Student: The target is a DUF779 domain-containing protein from Helicobacter.

Target sequence: MAQNPPKSNQNLNQDSSQTPPKRVIATQEALALISRLTQENNQEHNQETKNADKQSSQIIFVQSGGCCEGSVPICTLRSDFALGEADILIGNIGGADFYLHQSMLEYYKSTQLIIDAKEGFGSEYSLEYGSGWKFELSLRLFGDEEIALLEQ

Starting minibinder sequence: SSSAEIEDGIVDVTIPAEVGKIFSFFVESDGDLYEVIIRIKSKDGDNIKSRVHLRNDDKPDTKYELTQLKAETLPDGLVRQIFRITPIN

This is the structural model for those sequences.
């Protein structure tokens, strides 16, 4: 039997707020789509291979195209994409590593990437193609405080 | 090894002959930054069918049609493919 009501708004782990913001995040809709694609891939992969390299069959994102609305990341298997030294890991969404080409780092240095999912067809290079859903990219400029934390 | 070049309306791509694998390049040409994405869909000798996409990051509203002009198998497990670029809107 609880003797005291829980404290409604106090976090007893009052650590410093010195954590930089994430460079890439995902909406609930995007996380749900990632989960579905991961489950579908695991079922197909398990039937066709005895390969023990589970890292190579994981879903990744590679941001294709640059500067404008309507660019979308490619969602693909790690084994199906020729990652190179210029592909920089900038985060993880829904268990999928997210890569950005180094030539675009300066462009996005002050910009948070927000991955959403909506009804649509998607890119033919992307795993969600033809599923009835597509990933979308939205951009948010970081505030001054966030930029200061990222520059540490 | 893997490379891509863009010059005079031509995309010249060399990649390993790995069917189904996606290769991506950022290529500067005439002051613009392009992204080339290519995947071999099937290969029967030099009869190579690919899906290829070109995006100009400096002119994102411009779309392109790429027409294969040449494909050949090279030594060391490489494939070279040449495409003509046609802007479309």
């Amino acid at each position: 039997m609880a003797q005291n009501p829980p404290k409604s708004n106090q976090n007893l782990n009052q650590d410093s707020s010195q954590t930089p913001p994430k460079r890439v995040i995902a909406t609930q809709e995007a996380l749900a789509l990632i989960s579905r694609l991961t489950q579908e891939n695991n079922q197909e992969h398990n039937q066709e291979t005895k390969n023990a390299d589970k890292q190579s069959s994981q879903i990744i994102f590679v941001q294709s195209g640059g500067c404008c609305e309507g660019s979308v990341p490619i969602c693909t298997l790690r084994s199906d994409f020729a990652l190179g030294e210029a592909d920089i890991l900038i985060g993880n969404i829904g268990g999928a590593d997210f890569y950005l080409h180094q030539s675009m780092l300066e462009y996005y240095k002050s910009t948070q990437l927000i991955i959403d999912a909506k009804e649509g067809f998607g890119s033919e290079y992307s795993l969600e193609y033809g599923s009835g859903w597509k990933f979308e990219l939205s951009l948010r400029l970081f505030g001054d405080e966030e930029i200061a934390l990222l520059e540490q | 090894s893997s490379s891509a070049e863009i010059e005079d309306g031509i995309v010249d791509v060399t990649i390993p002959a790995e069917v189904g694998k996606i290769f991506s390049f950022f290529v500067e040409s005439d002051g613009d930054l392009y992204e080339v994405i290519i995947r071999i869909k099937s290969k029967d000798g030099d009869n190579i069918k690919s899906r290829v996409h070109l995006r100009n990051d400096d002119k994102p509203d411009t779309k392109y049609e790429l027409t294969q002009l040449k494909a050949e198998t090279l030594p060391d497990g490489l494939v070279r493919q040449i495409f003509r670029i046609t802007p479309i809107n």

All structures here, and all verdicts on whether a mutation strengthens, weakens or preserves binding, are computed rather than measured.

What consequence do the binder mutations R39K and R55S together have for binding?

Tutor: Predicted binding becomes much stronger. On binder strand 5, R55 hydrogen-bonds to target S71, whereas S55 lies against target G66 and bonds to its backbone. A small polar residue may fit this loop better. Binder position 39 only grazes target E124 and Y125 either way. Elsewhere, binder I22 gains contact with target Y125 and binder H53 with target C67, while binder P60 leaves target C68. Neither mutation can be credited separately. Both carry forward in the template, the best design so far.

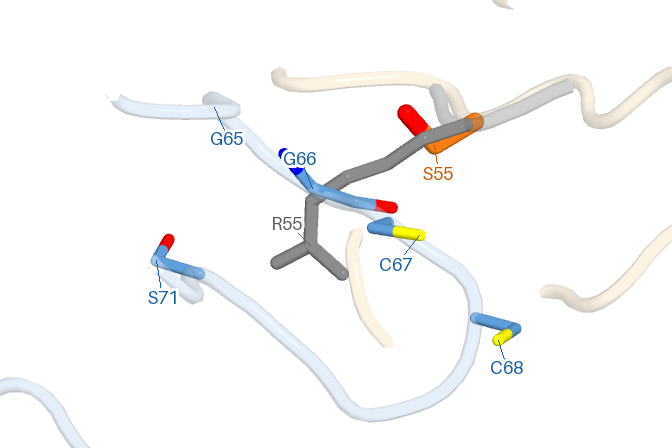
R55S, with the old side chain in gray, the new one in orange, and target G65, G66, C67, C68 and S71 in blue. These views use one predicted model apiece and draw its polar contacts as dashes; the text counts only contacts that most of the models share.

Student: Would K21D be a gain or a loss for binding?

Tutor: A large predicted loss. In the template, K21 sits in a binder loop and rests against target D80, F81 and A82, but the mutant cannot be placed reliably on the target. Aspartate is shorter and negative, so it may both lose packing and repel target D80. K21 stays.

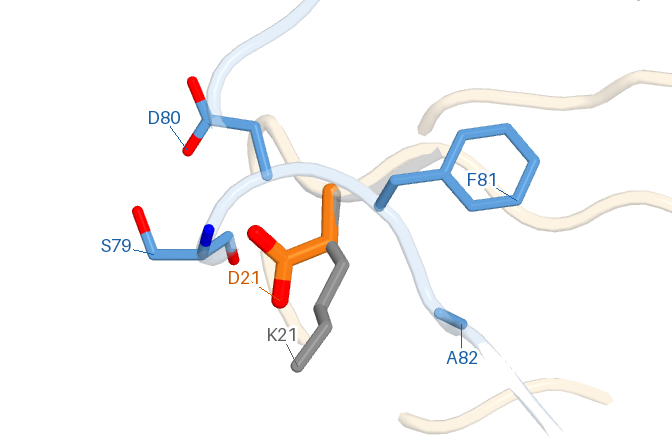
K21D overlaid on the template's pose, beside target D80, F81 and A82.

Student: What happens to affinity when K21N and E35T are introduced?

Tutor: Predicted affinity falls sharply, and no dependable complex emerges. Besides the lysine, this mutant gives up E35 on binder strand 4, which hydrogen-bonds to target S64 and the backbone of G65 and G66. Threonine is probably too short to do that, but either mutation could be responsible, and neither is kept.

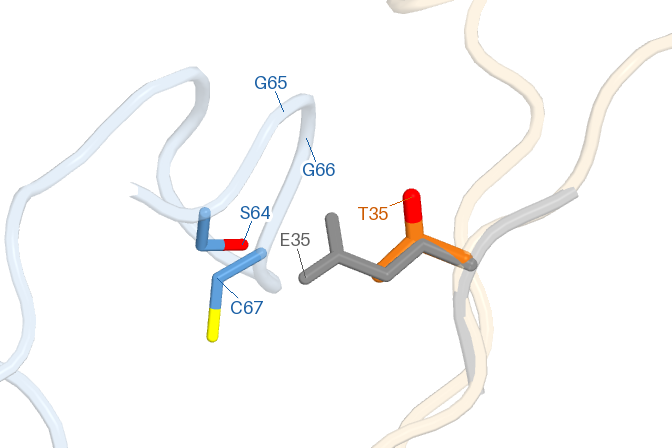
E35T overlaid on the template's pose, with target S64 through C67.

Student: Describe the binding consequence of I22L or two.

Tutor: Steep decline, as modelled. With either residue, this binder loop position makes backbone-to-backbone hydrogen bonds with target D80 and A82 and nestles against target F81 and Y125. The contacts therefore don't explain the drop, though the side chain's exact shape may matter. The template keeps I22.

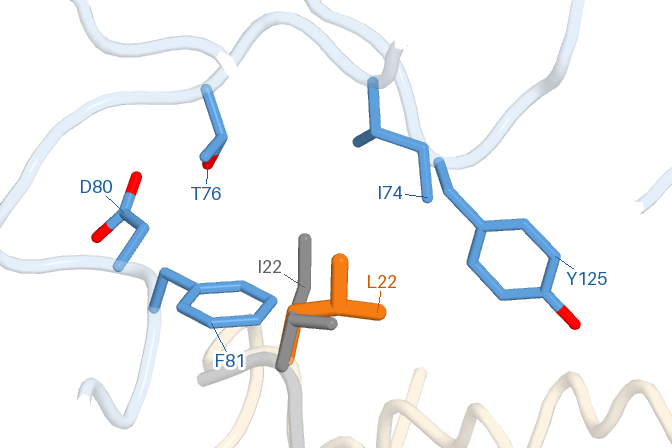
I22L among target I74, T76, D80, F81 and Y125.

Student: Does R51H favour or disfavour binding?

Tutor: It is predicted to disfavour binding. R51, on binder strand 5, lies against target E124 and Y125 and forms a salt bridge with E124. Histidine retains the packing and the bond from the binder backbone to Y125, but an ordinary hydrogen bond replaces the salt bridge. It may give up charge attraction without offering a better fit in return, and it is not carried forward.

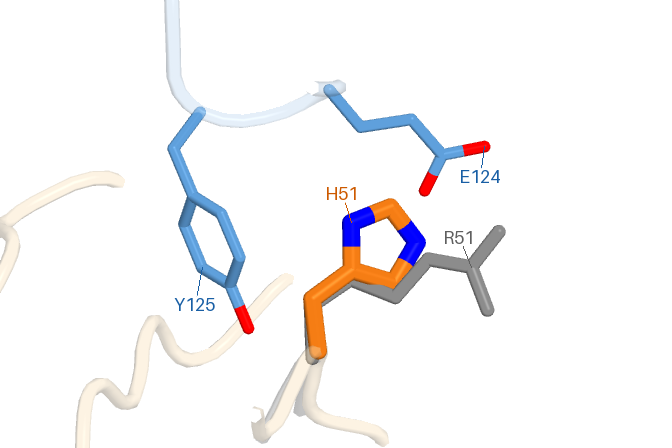
R51H next to target E124 and Y125.

Student: What does F26R do to binding?

Tutor: Computed binding becomes weaker. F26, on binder strand 3, rests on target H101 and M104. Arginine touches both and adds a hydrogen bond to the backbone of target G65, while binder H53 loses contact with target C67. An aromatic ring seems to suit the histidine and methionine better than a charged group does, even one that brings an extra bond. F26 stays.

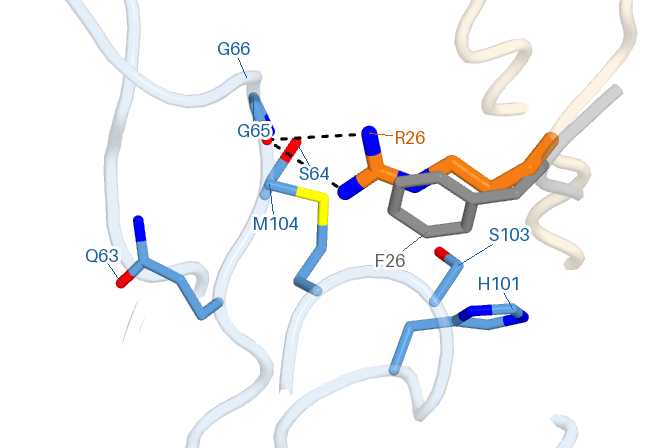
F26R with nearby target residues, including G65, H101 and M104.

Student: Is R80E a gain or a loss?

Tutor: A heavy loss in the prediction, with no convincing bound arrangement. R80, on binder strand 7, has no consistent contact with the target, so the interface offers no direct explanation. Reversing the charge might disturb the binder's own fold or its overall electrostatics. The template is unchanged.

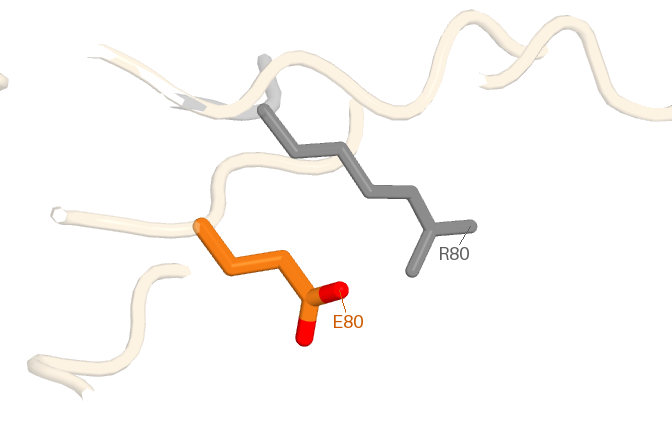
R80E overlaid on the template's pose, with no target residue near enough to draw.

Student: How does affinity respond to E35L?

Tutor: Expected affinity falls steeply, and the binder's placement becomes uncertain. Leucine's side chain cannot make the glutamate's hydrogen bonds to target S64, G65 and G66. Glycine-rich loops leave backbone groups accessible, so this one plausibly needs a hydrogen-bond acceptor with enough reach. That would also fit the earlier mutant containing E35T. E35 stays.

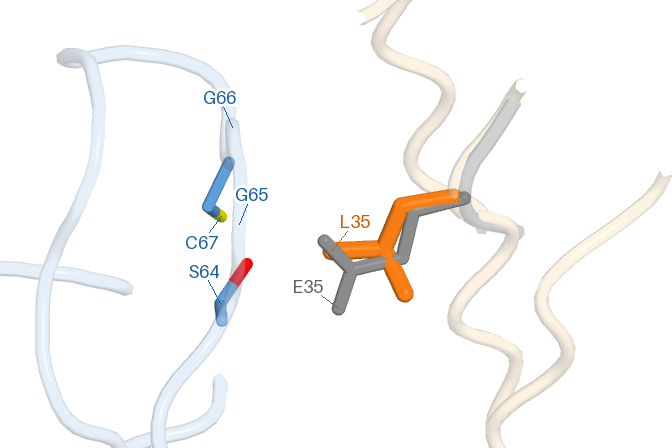
E35L overlaid on the template's pose, beside target S64 through C67.

Student: In brief, what is the binding consequence of K21I with H53V?

Tutor: A major predicted decline, with no trustworthy docking. In the template, H53 on binder strand 5 hydrogen-bonds to the backbone of target G66 and C68 and touches target C67, C68 and Y125. Valine has neither the ring nor its polar atoms. Isoleucine at binder position 21 also removes the positive charge beside target D80. The effects cannot be separated, and both mutations are dropped.

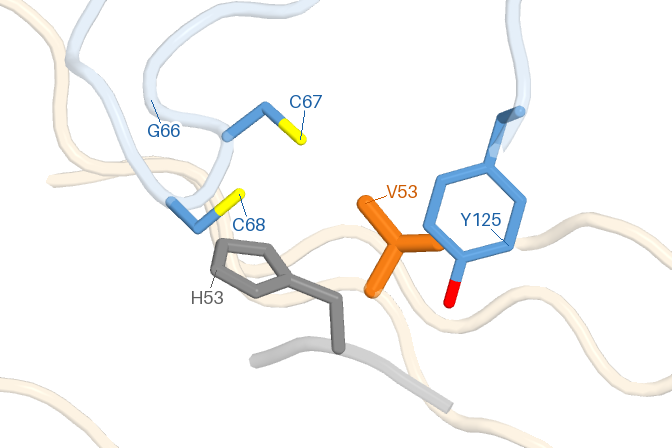
H53V overlaid on the template's pose, with target G66, C67, C68 and Y125.

Student: Comment on whether G20K favours or disfavours binding.

Tutor: It strongly disfavours modelled binding. Binder G20 only brushes target D80, yet the mutant has no well-defined position on the target. That faint contact doesn't account for it. Glycine permits backbone angles that other residues resist, and may shape the loop carrying binder K21 and I22. G20 stays.

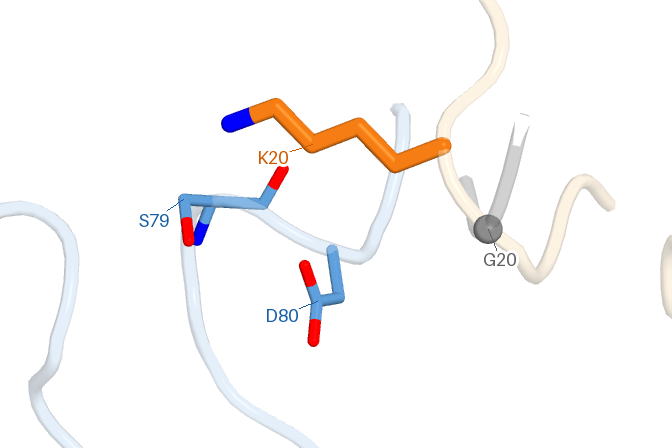
G20K overlaid on the template's pose, near target S79 and D80.

Student: What consequence does I22V have?

Tutor: Predicted binding becomes much weaker, with no reliable complex. Valine retains isoleucine's branching but is a carbon smaller, so it may underfill the space by target F81 and Y125. Taken with I22L, this suggests that both size and shape matter here. The template keeps isoleucine.

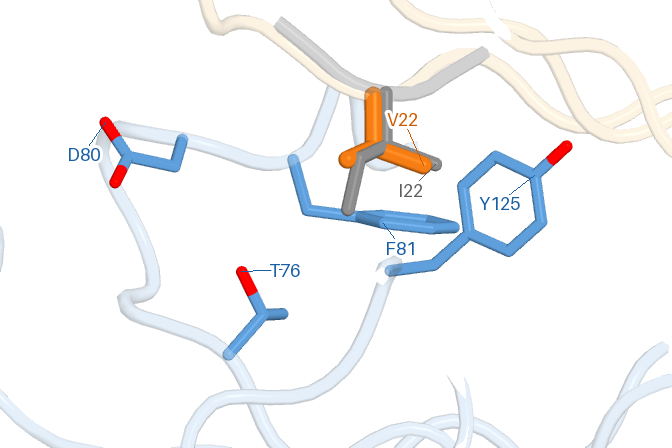
I22V with target T76, D80, F81 and Y125.

Student: Would R51L be a gain or a loss?

Tutor: A predicted gain. Leucine gives up the salt bridge to target E124 but still lies against E124 and Y125, and its backbone still bonds to Y125. The salt bridge thus appears dispensable. A nonpolar chain may suit the tyrosine ring and the glutamate's carbon stem better than either arginine or histidine. This mutant becomes the template.

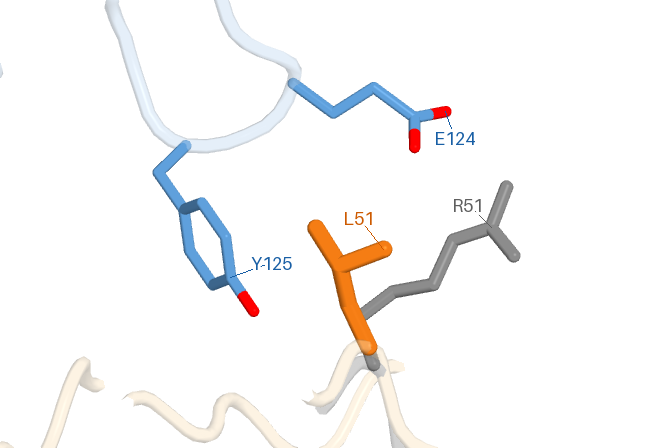
R51L beside target E124 and Y125.

Student: What happens to affinity when D57I is introduced?

Tutor: Computed affinity rises. In the template, the binder's loop residue D57 hardly reaches target G65 and M104. Isoleucine settles against both and against target Y107, and the methionine and tyrosine on that helix probably prefer a hydrophobic neighbour. Binder F26 also gains contact with target S103, and binder E35 now touches target G65 and bonds to the backbone of C67, although the backbone of binder H53 loses its bond to target Y125. D57I joins the template.

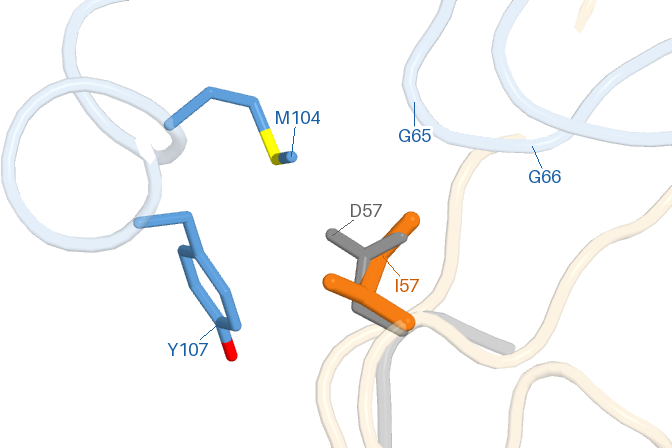
D57I with target G65, G66, M104 and Y107.

Student: How would you sum up I22W with I37V?

Tutor: A sharp decline in predicted binding. Tryptophan keeps the same target partners as binder I22, though its bulk may strain the fit. On binder strand 4, I37 touches target C67 and Y125 and bonds through its backbone to Y125, whereas V37 merely skims target I74. Binder E35 loses its newly gained contacts, and binder K39 comes away from target Y125. The interface seems to loosen, but neither mutation can be singled out. Both are left behind.

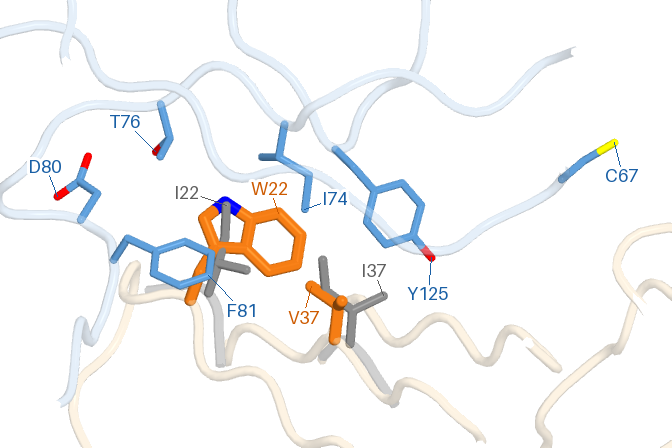
I22W and I37V with surrounding target residues, including C67, I74, F81 and Y125.

Student: Does L51M favour or disfavour binding?

Tutor: It does neither appreciably, according to the prediction. Methionine covers target E124 and Y125 as leucine does, though the binder's backbone bond to Y125 is lost here. This fits the idea that nonpolar packing is what suits the position. The template retains L51.

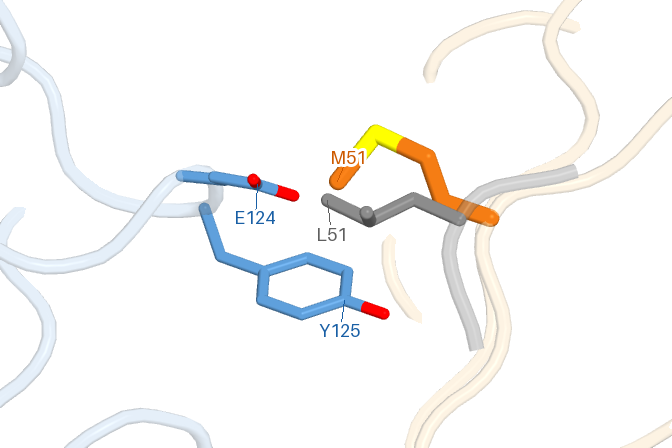
L51M alongside target E124 and Y125.

Student: What consequence does D58S have for binding?

Tutor: Essentially none; predicted binding is about the same. D58, in a binder loop, hydrogen-bonds to target Y107, while serine makes no lasting contact. That bond probably contributes little, perhaps because water can replace it. D58 stays.

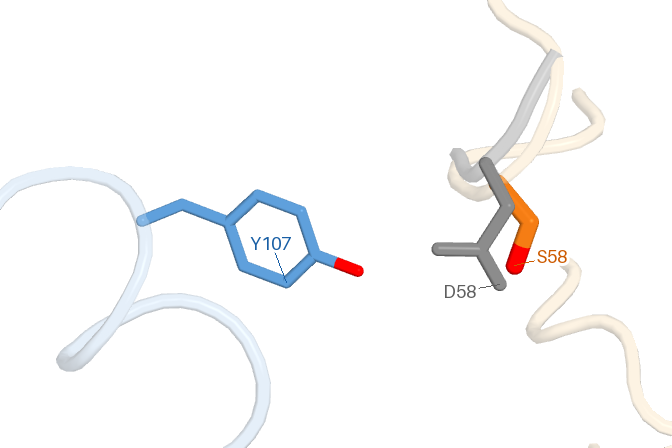
D58S near target Y107.

Student: Would G20K together with E35L be a gain or a loss?

Tutor: A large predicted loss, with no credible binding mode. The mutant replaces the binder's loop glycine near target D80 and the glutamate that now bonds to the backbone of target G65, G66 and C67. Each mutation alone is very damaging in an earlier template, and binder L51 and I57 do not rescue the pair. Neither is kept.

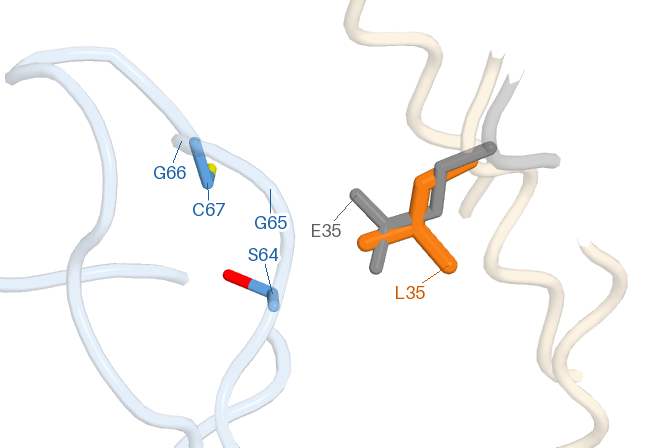
E35L with target S64, G65, G66 and C67.

Student: Which design comes out best overall?

Tutor: The one carrying R39K, R51L, R55S and D57I. It is predicted to bind far better than the start, and its interface is modelled with confidence.

Its sequence: SSSAEIEDGIVDVTIPAEVGKIFSFFVESDGDLYEVIIKIKSKDGDNIKSLVHLSNIDKPDTKYELTQLKAETLPDGLVRQIFRITPIN

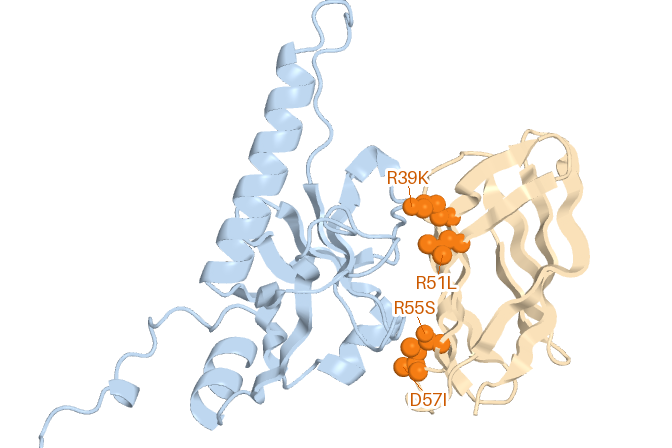
The whole final complex, with the target in pale blue, the binder in pale orange, and side chains that differ from the start as orange spheres.

Student: So what does this target want from a binder?

Tutor: The predictions favour polar partners for the target loop from S64 to C68. On the binder, that means a long hydrogen-bond acceptor at E35, accompanied by H53 and a small S55, although the evidence for those two comes from double mutants.

Around target D80, F81 and A82, they favour an intact binder loop, with flexible G20, long and positive K21, and I22 supplying backbone bonds and a closely fitted side chain.

Elsewhere they favour nonpolar packing: binder F26 against target H101 and M104, binder I57 against target M104 and Y107, and leucine or methionine at binder position 51 against target E124 and Y125. Binder I37 and K39 also rest on that tyrosine.

They argue against reversing the charge of binder K21 or R80, putting lysine at 20, reshaping I22, making E35 hydrophobic, or placing arginine at 26 or histidine at 51. On the nonpolar patches, a hydrogen bond or salt bridge is no guarantee of better predicted binding.